# Designing a minibinder for cyclin-dependent kinase 2-interacting protein

The target is cyclin-dependent kinase 2-interacting protein from Euechinoidea, or possibly one domain of it: MADEKKKKGSSRRGNKSNTYDDGADASPSGLQCPLQGSARVIKDHCADWHNHIDKWNGMNDAGFNIINKIINLRLQAKSDGQRKVEVRSVATTEAEFMSDEHDGMPEGLEALCEQLTTIQTSMATLMKKMAAITKHFQGVEKLEQKRRNPNMYASPMFTSWSVDKFVQASQHLQDMYQQELEVKKVIVEDVAHHDDRDIMMMYASTWLHQPYIEDDAVVTLESMLTETGFR

The starting design is a 77-residue minibinder: MNLRQFFRYLFFEREPLADVLGDRFTEDDARAPGELEQIAQDFRDGRITPAQQFRQIVSVAQRNPDFLSALLNDALS

This is the structural model for those sequences.
Amino acid sequence: MADEKKKKGSSRRGNKSNTYDDGADASPSGLQCPLQGSARVIKDHCADWHNHIDKWNGMNDAGFNIINKIINLRLQAKSDGQRKVEVRSVATTEAEFMSDEHDGMPEGLEALCEQLTTIQTSMATLMKKMAAITKHFQGVEKLEQKRRNPNMYASPMFTSWSVDKFVQASQHLQDMYQQELEVKKVIVEDVAHHDDRDIMMMYASTWLHQPYIEDDAVVTLESMLTETGFR
Amino acid sequence: MNLRQFFRYLFFEREPLADVLGDRFTEDDARAPGELEQIAQDFRDGRITPAQQFRQIVSVAQRNPDFLSALLNDALS
């Protein structure tokens, strides 16, 4: 598996196509030839789905750790702020000093919120790559329709799936991650503005458990990988 | 109830709440399950987005702090 980097013009196997070096071993259902154009595109992009989901999961873990740090800082600032207010009440009698919002921001909170925003932005970029896979499968579907005898039905690309089923599976995965990304964005926008511990924990738990990406995503991905010979 | 069940309930209403939580709700808390059920139905019907659904769920939790606390304590235990 020559994954090195996506180097174009490699004399051995060309560019990034080295990553699907003949997966020739990946035709368990009777395809004895090297994969041809459309089948190679589908197989390689199924691997891309797996890799993108792995990267997404790593970002999810990193984002969860940042959210926990934000929550801990907010809870500590609440305790420190109570001590500050007590000292200020002794030293001053003006309530206006205690309502200054920029003075109430814990040190380091802005940096953590920026880190979380960076995670969410990176997830958005990854979502665009996922959407591009569905576009590629749709392009293969159109090409296969043009090649097909009008009097014939769609035939399997590998063992049992026609191209339209790959399009449906990819669209299904894309929709789940797109919905989850929308919720991630809300969490990034809102979490630091709450001071209720239970609400903040609800935000962290929602981030971790990804309610729009559940067992359906795992089953869909494993089915795609099984169909294309990765499993 | 664990955290996974907690979030499935909040978003998707997969099981009757009374069966999961039992007597933890007061009569004042009975409104929160109905509101969550309506939000889930609005999402299934395509009337709201995931972002809108989540913000509406947060609003229910903010207006029903004893309900949220009971769910979180059960899910964390």

The largely helical site runs from target Gln179 to Asp215. It includes a hydrophobic patch (Val183, Val186, Ile187, Met202, Tyr203), a stretch leading past Ser205, Thr206 and His209 into a loop bearing Pro211 and Tyr212, and several acidic residues. Throughout, residues with three-digit numbers belong to the target and all others to the binder.

All structures and binding effects here are inferred by computation rather than observed. Each variant is built from the running best and compared with it, and only a favorable variant's mutations carry forward.

## Around His209 and the hydrophobic patch

Variant 1. Binder Leu3 rests against target His209, Ala51 grazes Glu182 and Val186, and Ser69 just reaches Asp198. What does L3N/A51L/S69K do?

Result: It is computed to be unfavorable. Asn3 still meets His209, Leu51 settles against Val186, and Lys69 only skims Asp198. These contacts do not explain the loss.

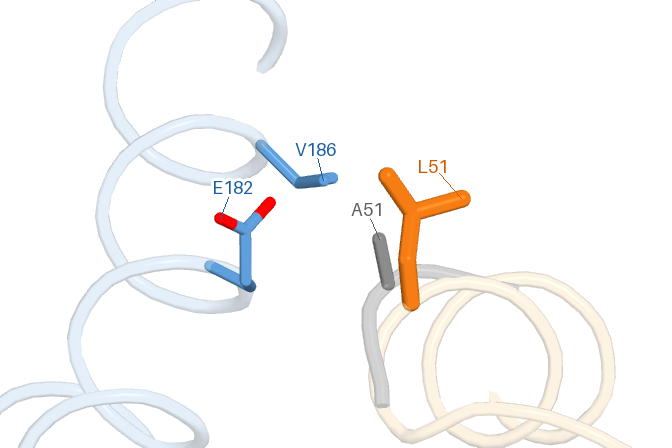
A51L beside target Glu182 and Val186, with the old side chain gray, the new one orange and target residues blue. Throughout, dashed lines are the polar contacts of just the one model drawn; a bond that most other predictions lack is treated as absent in the text.

Variant 2. Phe12 lies against Pro211 and Tyr212, and Pro50 against Gln179, Glu182 and Tyr212. How does F12W/P50A fare?

Result: The pair is computed to be neutral. Trp12 keeps both contacts and hydrogen-bonds to the Pro211 backbone, while Ala50 loses only Glu182. Both replacements seem to preserve enough packing.

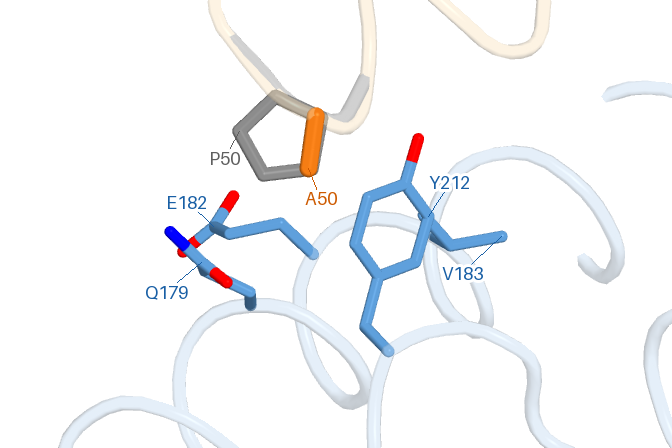
P50A with target Gln179, Glu182 and Tyr212.

Variant 3. Leu3 contacts His209, while Phe54 spans Val183, Val186, Ile187, Tyr203 and Thr206. What follows from L3R/F54L?

Result: The computed effect is neutral. Arg3 hardly reaches His209, and Leu54 retains every partner except Val183. Elsewhere, Val58 meets Ile199, Leu68 meets Met202, and Ser69 hydrogen-bonds to Asp198. Leucine is probably large and hydrophobic enough for this patch.

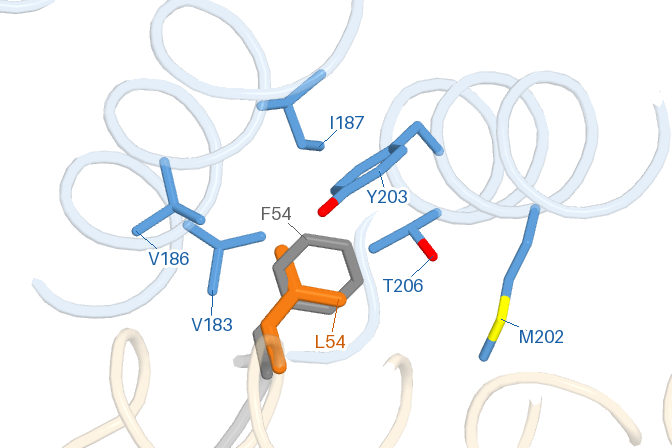
F54L among target Val183, Val186, Ile187 and Tyr203.

Variant 4. With Phe12 on the target loop and Phe54 on the hydrophobic patch, what happens in F12W/F54N?

Result: This variant is computed to be strongly unfavorable, and no reliable bound arrangement emerges. Since Trp12 is tolerated in variant 2, the likelier cause is Asn54, a small polar side chain facing a nonpolar surface.

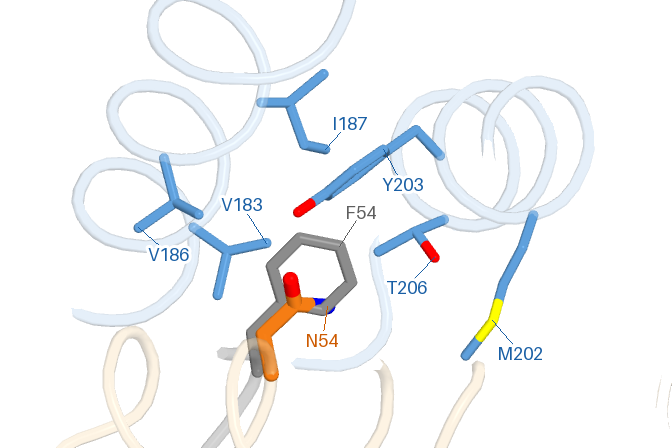
F54N with target Val183, Val186, Ile187 and Tyr203.

## The acidic residues

Variant 5. Arg4 forms a salt bridge with Asp215, while Arg55 leans on Val186 and pairs with Glu189 and Asp190. How does R4K/R55K compare?

Result: It is computed to be neutral. Lys4 keeps its bridge and adds His209, Lys55 retains only Val186, and Phe7 loses Thr206. The bridges from position 55 therefore appear dispensable here.

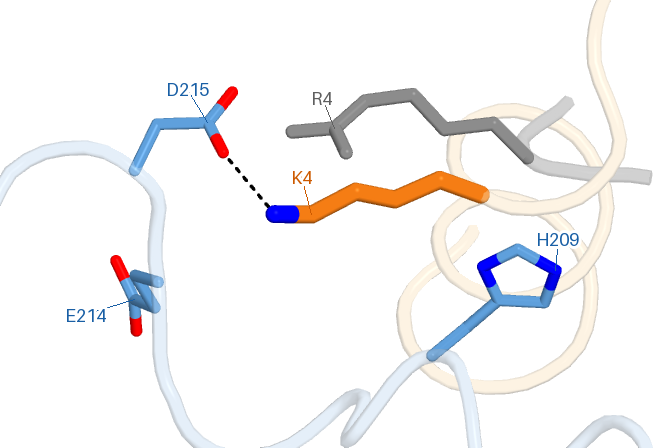
R4K near target His209, Glu214 and Asp215.

Variant 6. Arg8 pairs with Asp215, Phe12 covers Pro211 and Tyr212, and Leu68 sits against Asp198 and Ile199. What does R8I/F12Y/L68E do?

Result: Together these mutations are computed to be unfavorable. Ile8 has no lasting contact, and Tyr12 trades packing for a hydrogen bond to the Pro211 backbone. Glu68 keeps its partners and bonds to the Ile199 backbone, but brings negative charge near Asp196 and Asp198. Repulsion and the lost contacts may both contribute.

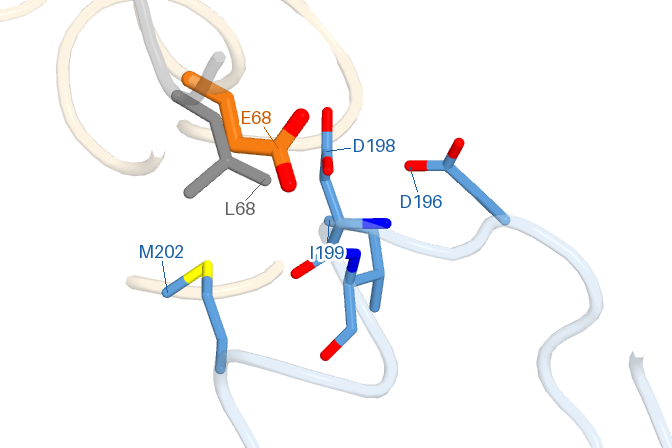
L68E beside target Asp196, Asp198 and Ile199.

## Binder helices 1 and 4

Variant 7. Leu3 touches His209, and Phe7 lies along Ser205, Thr206 and His209. What is the effect of L3A/F7I?

Result: The pair is computed to be favorable, and this variant replaces the starting design as the running best. Ala3 only brushes His209, while Ile7 keeps all three partners and adds Pro211. Arg4 gains His209, and Leu10 gains Met202. The smaller side chains may let helix 1 sit more snugly.

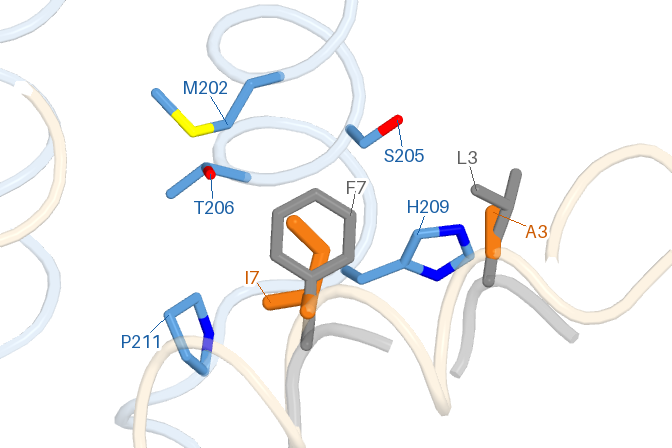
L3A/F7I with target Ser205, Thr206, His209 and Pro211.

Variant 8. Phe6 grazes Met202 and Ser205, and Gln53 hydrogen-bonds to Tyr212. How does F6Y/Q53A fare?

Result: It is computed to be unfavorable. Tyr6 makes no persistent contact, and Ala53 scarcely reaches Tyr212. Losing the hydrogen bond is a plausible cause, though Tyr6 may share responsibility.

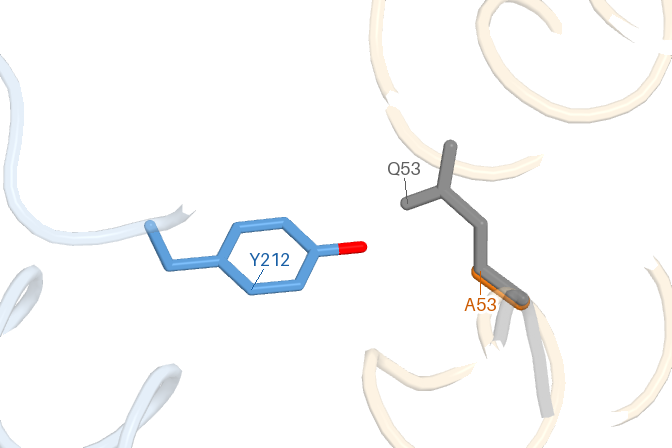
Q53A beside target Tyr212.

Variant 9. Arg4 engages His209 and Asp215, Phe54 covers the hydrophobic patch, and Leu76 rests on Met201. What follows from R4E/F54V/L76T?

Result: The combination is computed to be unfavorable. Glu4 keeps His209 but faces the like-charged Asp215, Val54 reaches only Val183 and Val186, and Thr76 leaves Met201. Val58 and Ala61 also lose Met202. Repulsion and thinner packing probably outweigh the new contacts of Ala3 with His209 and of Arg8 with Asp215 and the Ile213 backbone.

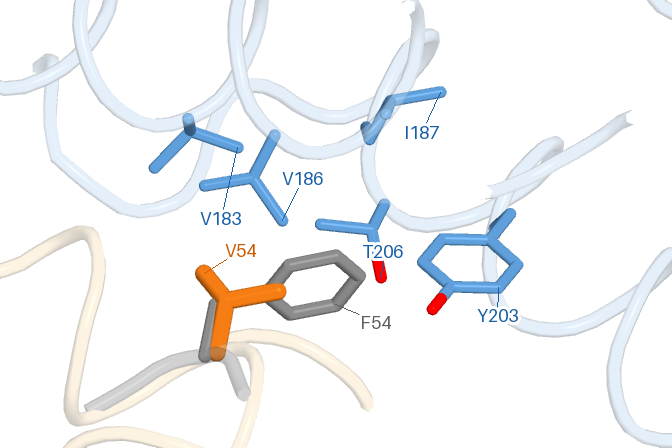
F54V among target Val183, Val186, Ile187 and Tyr203.

Variant 10. Arg4 meets His209 and Asp215, Phe11 nestles against Thr206, Pro211 and Tyr212, and Ile57 brushes Met202. What does R4M/F11I/I57K do?

Result: The computed effect is unfavorable. Met4 keeps His209 without the salt bridge, Ile11 retains only Pro211, and Lys57 still just brushes Met202. Ile7 loses Thr206 and Pro211, suggesting that helix 1 is less well seated.

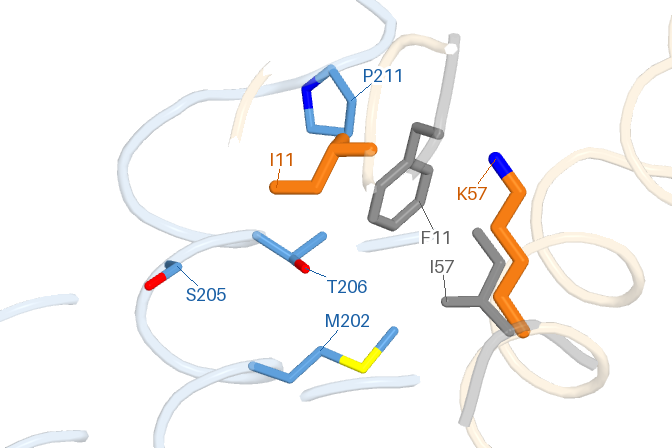
F11I/I57K near target Met202, Thr206 and Pro211, with the old binder laid onto the new pose.

## Around Gln179 and the Pro211–Tyr212 loop

Variant 11. Phe6 skims Met202 and Ser205, Phe12 covers Pro211 and Tyr212, and Phe43 leans on Tyr212. How does F6M/F12G/F43H compare?

Result: Computed to be favorable, it becomes the running best. Met6 grazes Ser205, Gly12 has no stable contact, and His43 keeps Tyr212 while hydrogen-bonding to Gln179. Arg8 gains a bridge to Asp215, and Gln62 loses a hydrogen bond to His194. This variant alone cannot show which mutation helps.

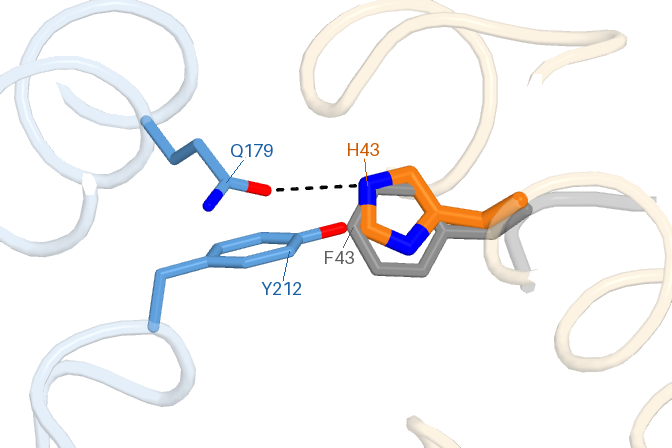
F43H with target Gln179 and Tyr212.

Variant 12. Ala3 lightly touches Ser205 and His209, while His43 bonds to Gln179 and rests on Tyr212. What happens with A3L/H43F?

Result: These reversions are computed to be neutral. Leu3 stays peripheral and Phe43 keeps only Tyr212, while Ile7 loses His209 and Leu68 loses Met202. The Gln179 hydrogen bond seems to matter little.

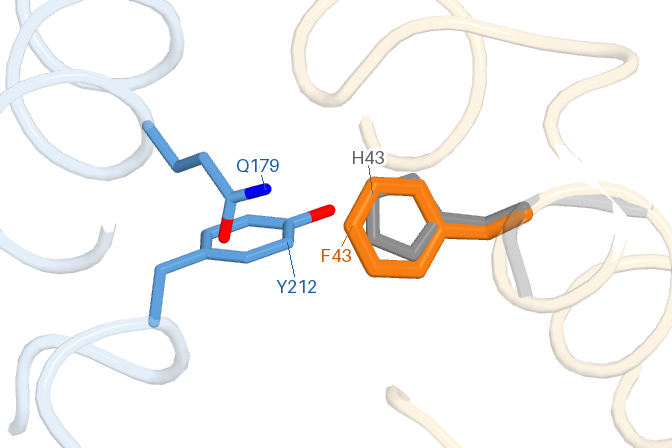
H43F beside target Gln179 and Tyr212.

Variant 13. Ala3 and His43 have those same contacts, and Gly12 has no regular partner. What about A3L/G12F/H43F?

Result: This too is computed to be neutral. Leu3 and Phe43 behave as before, Ile7 again loses His209, and Phe12 regains Pro211 and Tyr212. That extra packing apparently adds little in this setting.

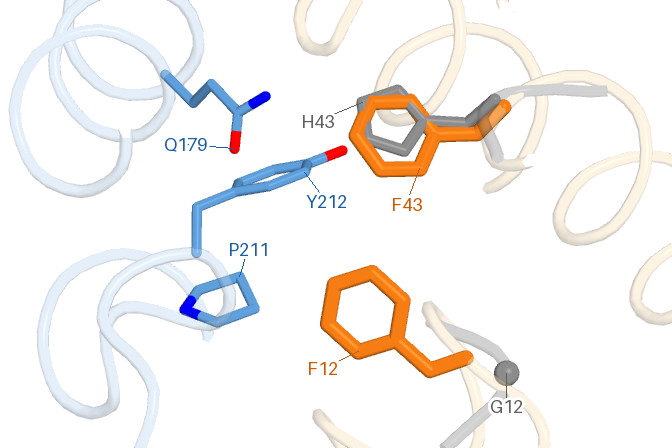
G12F/H43F with target Gln179, Pro211 and Tyr212.

Variant 14. Ile7 fits against Ser205, Thr206, His209 and Pro211, and Pro50 against Gln179, Glu182 and Tyr212. How does I7T/P50K fare?

Result: It is computed to be strongly unfavorable. Thr7 hydrogen-bonds to Ser205 but loses Thr206, and Lys50 bonds to Gln179 but loses Glu182. His43 loses both partners, although Gln62 regains His194. The new polar contacts probably cannot repay reduced hydrophobic packing at position 7 and the disturbance around His43.

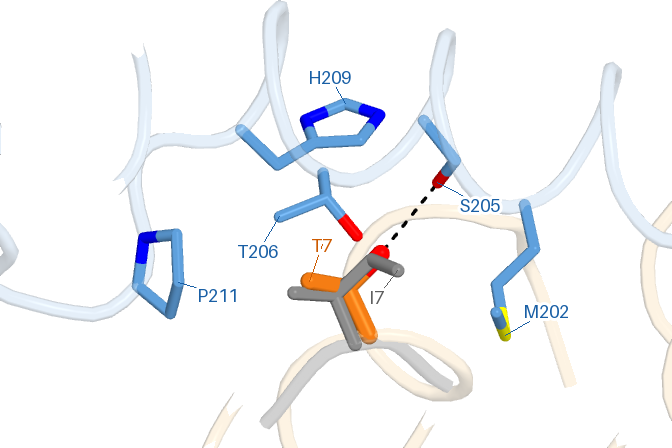
I7T among target Ser205, Thr206, His209 and Pro211.

Variant 15. Ile7 spans Ser205 to Pro211, Phe11 contacts Thr206, Pro211 and Tyr212, and Ala51 grazes Glu182 and Val186. What does I7S/F11L/A51E do?

Result: The computed effect is strongly unfavorable. Ser7 only skims Ser205 and Thr206, and Leu11 has no lasting contact. Glu51 meets Val186, Arg4 bonds to the His209 backbone, and Gln53 presses against Tyr212. Losing two neighboring hydrophobic anchors likely outweighs these additions.

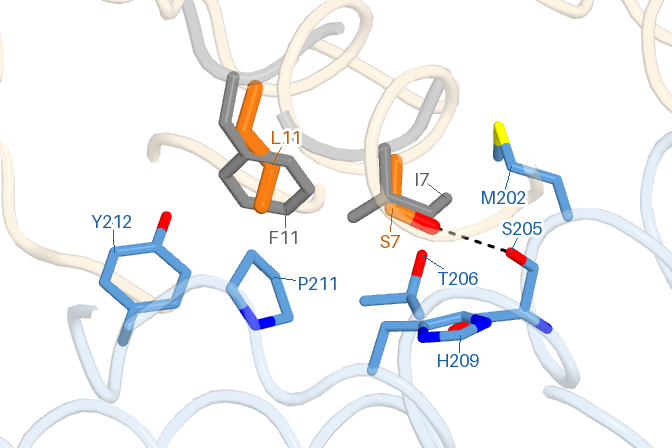
I7S/F11L near target Ser205, Thr206, Pro211 and Tyr212.

Variant 16. Gly12 lacks a consistent partner, and His43 engages Gln179 and Tyr212. What follows from G12F/H43F?

Result: The pair is computed to be neutral. Phe12 covers Pro211 and Tyr212, Phe43 keeps Tyr212, and Leu72 gains Met201. This sequence differs from variant 7 only by F6M yet matches variant 11, which points to Met6 as the source of that gain. Its sparse contacts do not explain why.

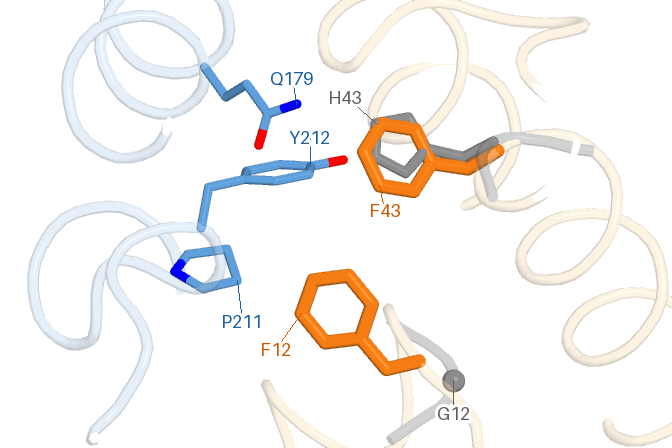
G12F/H43F beside target Gln179, Pro211 and Tyr212.

Variant 17. Neither Gly12 nor Arg14, in binder helix 2, holds a contact with the target. How does G12F/R14P compare?

Result: It is computed to be favorable and becomes the running best. Phe12 returns to Pro211 and Tyr212, while Pro14 has no stable target contact. Arg8 trades its Asp215 bridge for a hydrogen bond to the Pro211 backbone, His43 loses Gln179, and Leu76 loses Met201. Since the other G12F variants are neutral, proline may help by constraining the backbone, but it is not tested alone.

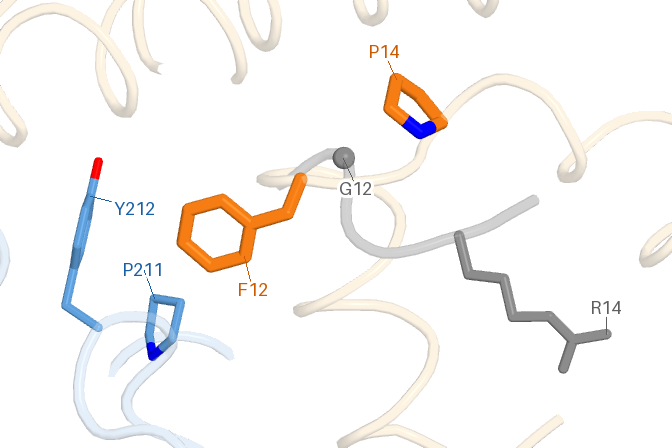
G12F/R14P with target Pro211 and Tyr212.

## The whole interface

The overall best is variant 17, which carries L3A/F6M/F7I/R14P/F43H. It is computed to be far more favorable than the start, and its interface is confidently predicted.

Its sequence is: MNARQMIRYLFFEPEPLADVLGDRFTEDDARAPGELEQIAQDHRDGRITPAQQFRQIVSVAQRNPDFLSALLNDALS

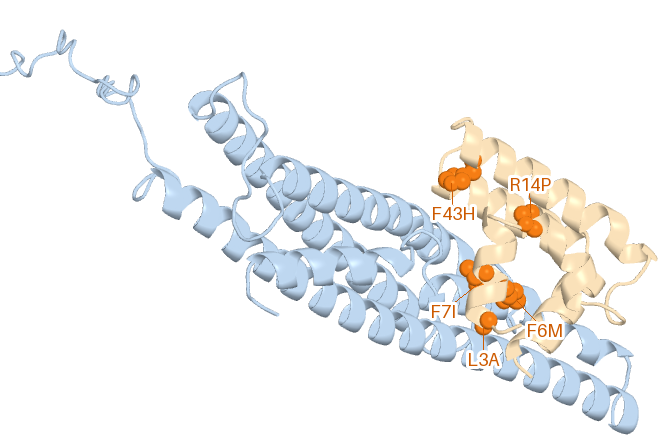
The final complex, with the target pale blue, the binder pale orange and side chains that differ from the start as orange spheres.

## What this target wants from a binder

Because every variant combines mutations, preferences at single positions remain inferences. The predictions favor hydrophobic anchors at three binder positions: phenylalanine or leucine at 54 on the patch around target Val186 and Tyr203, isoleucine at 7 along Ser205 to Pro211, and phenylalanine at 11 against the loop. Around them, they favor a hydrogen bond from Gln53 to Tyr212, a positive residue at 4 facing Asp215, compact proline or alanine at 50, and leucine at 68. Met6 and Pro14 accompany gains despite little or no target contact, while positions 3, 12, 43 and 55 tolerate some variety.

The predictions argue against small polar residues at 7 or 54, valine at 54, smaller aliphatic residues at 11, lysine at 50, and negative charge near target Asp196, Asp198 or Asp215. In these models, added hydrogen bonds do not make up for losing a hydrophobic anchor.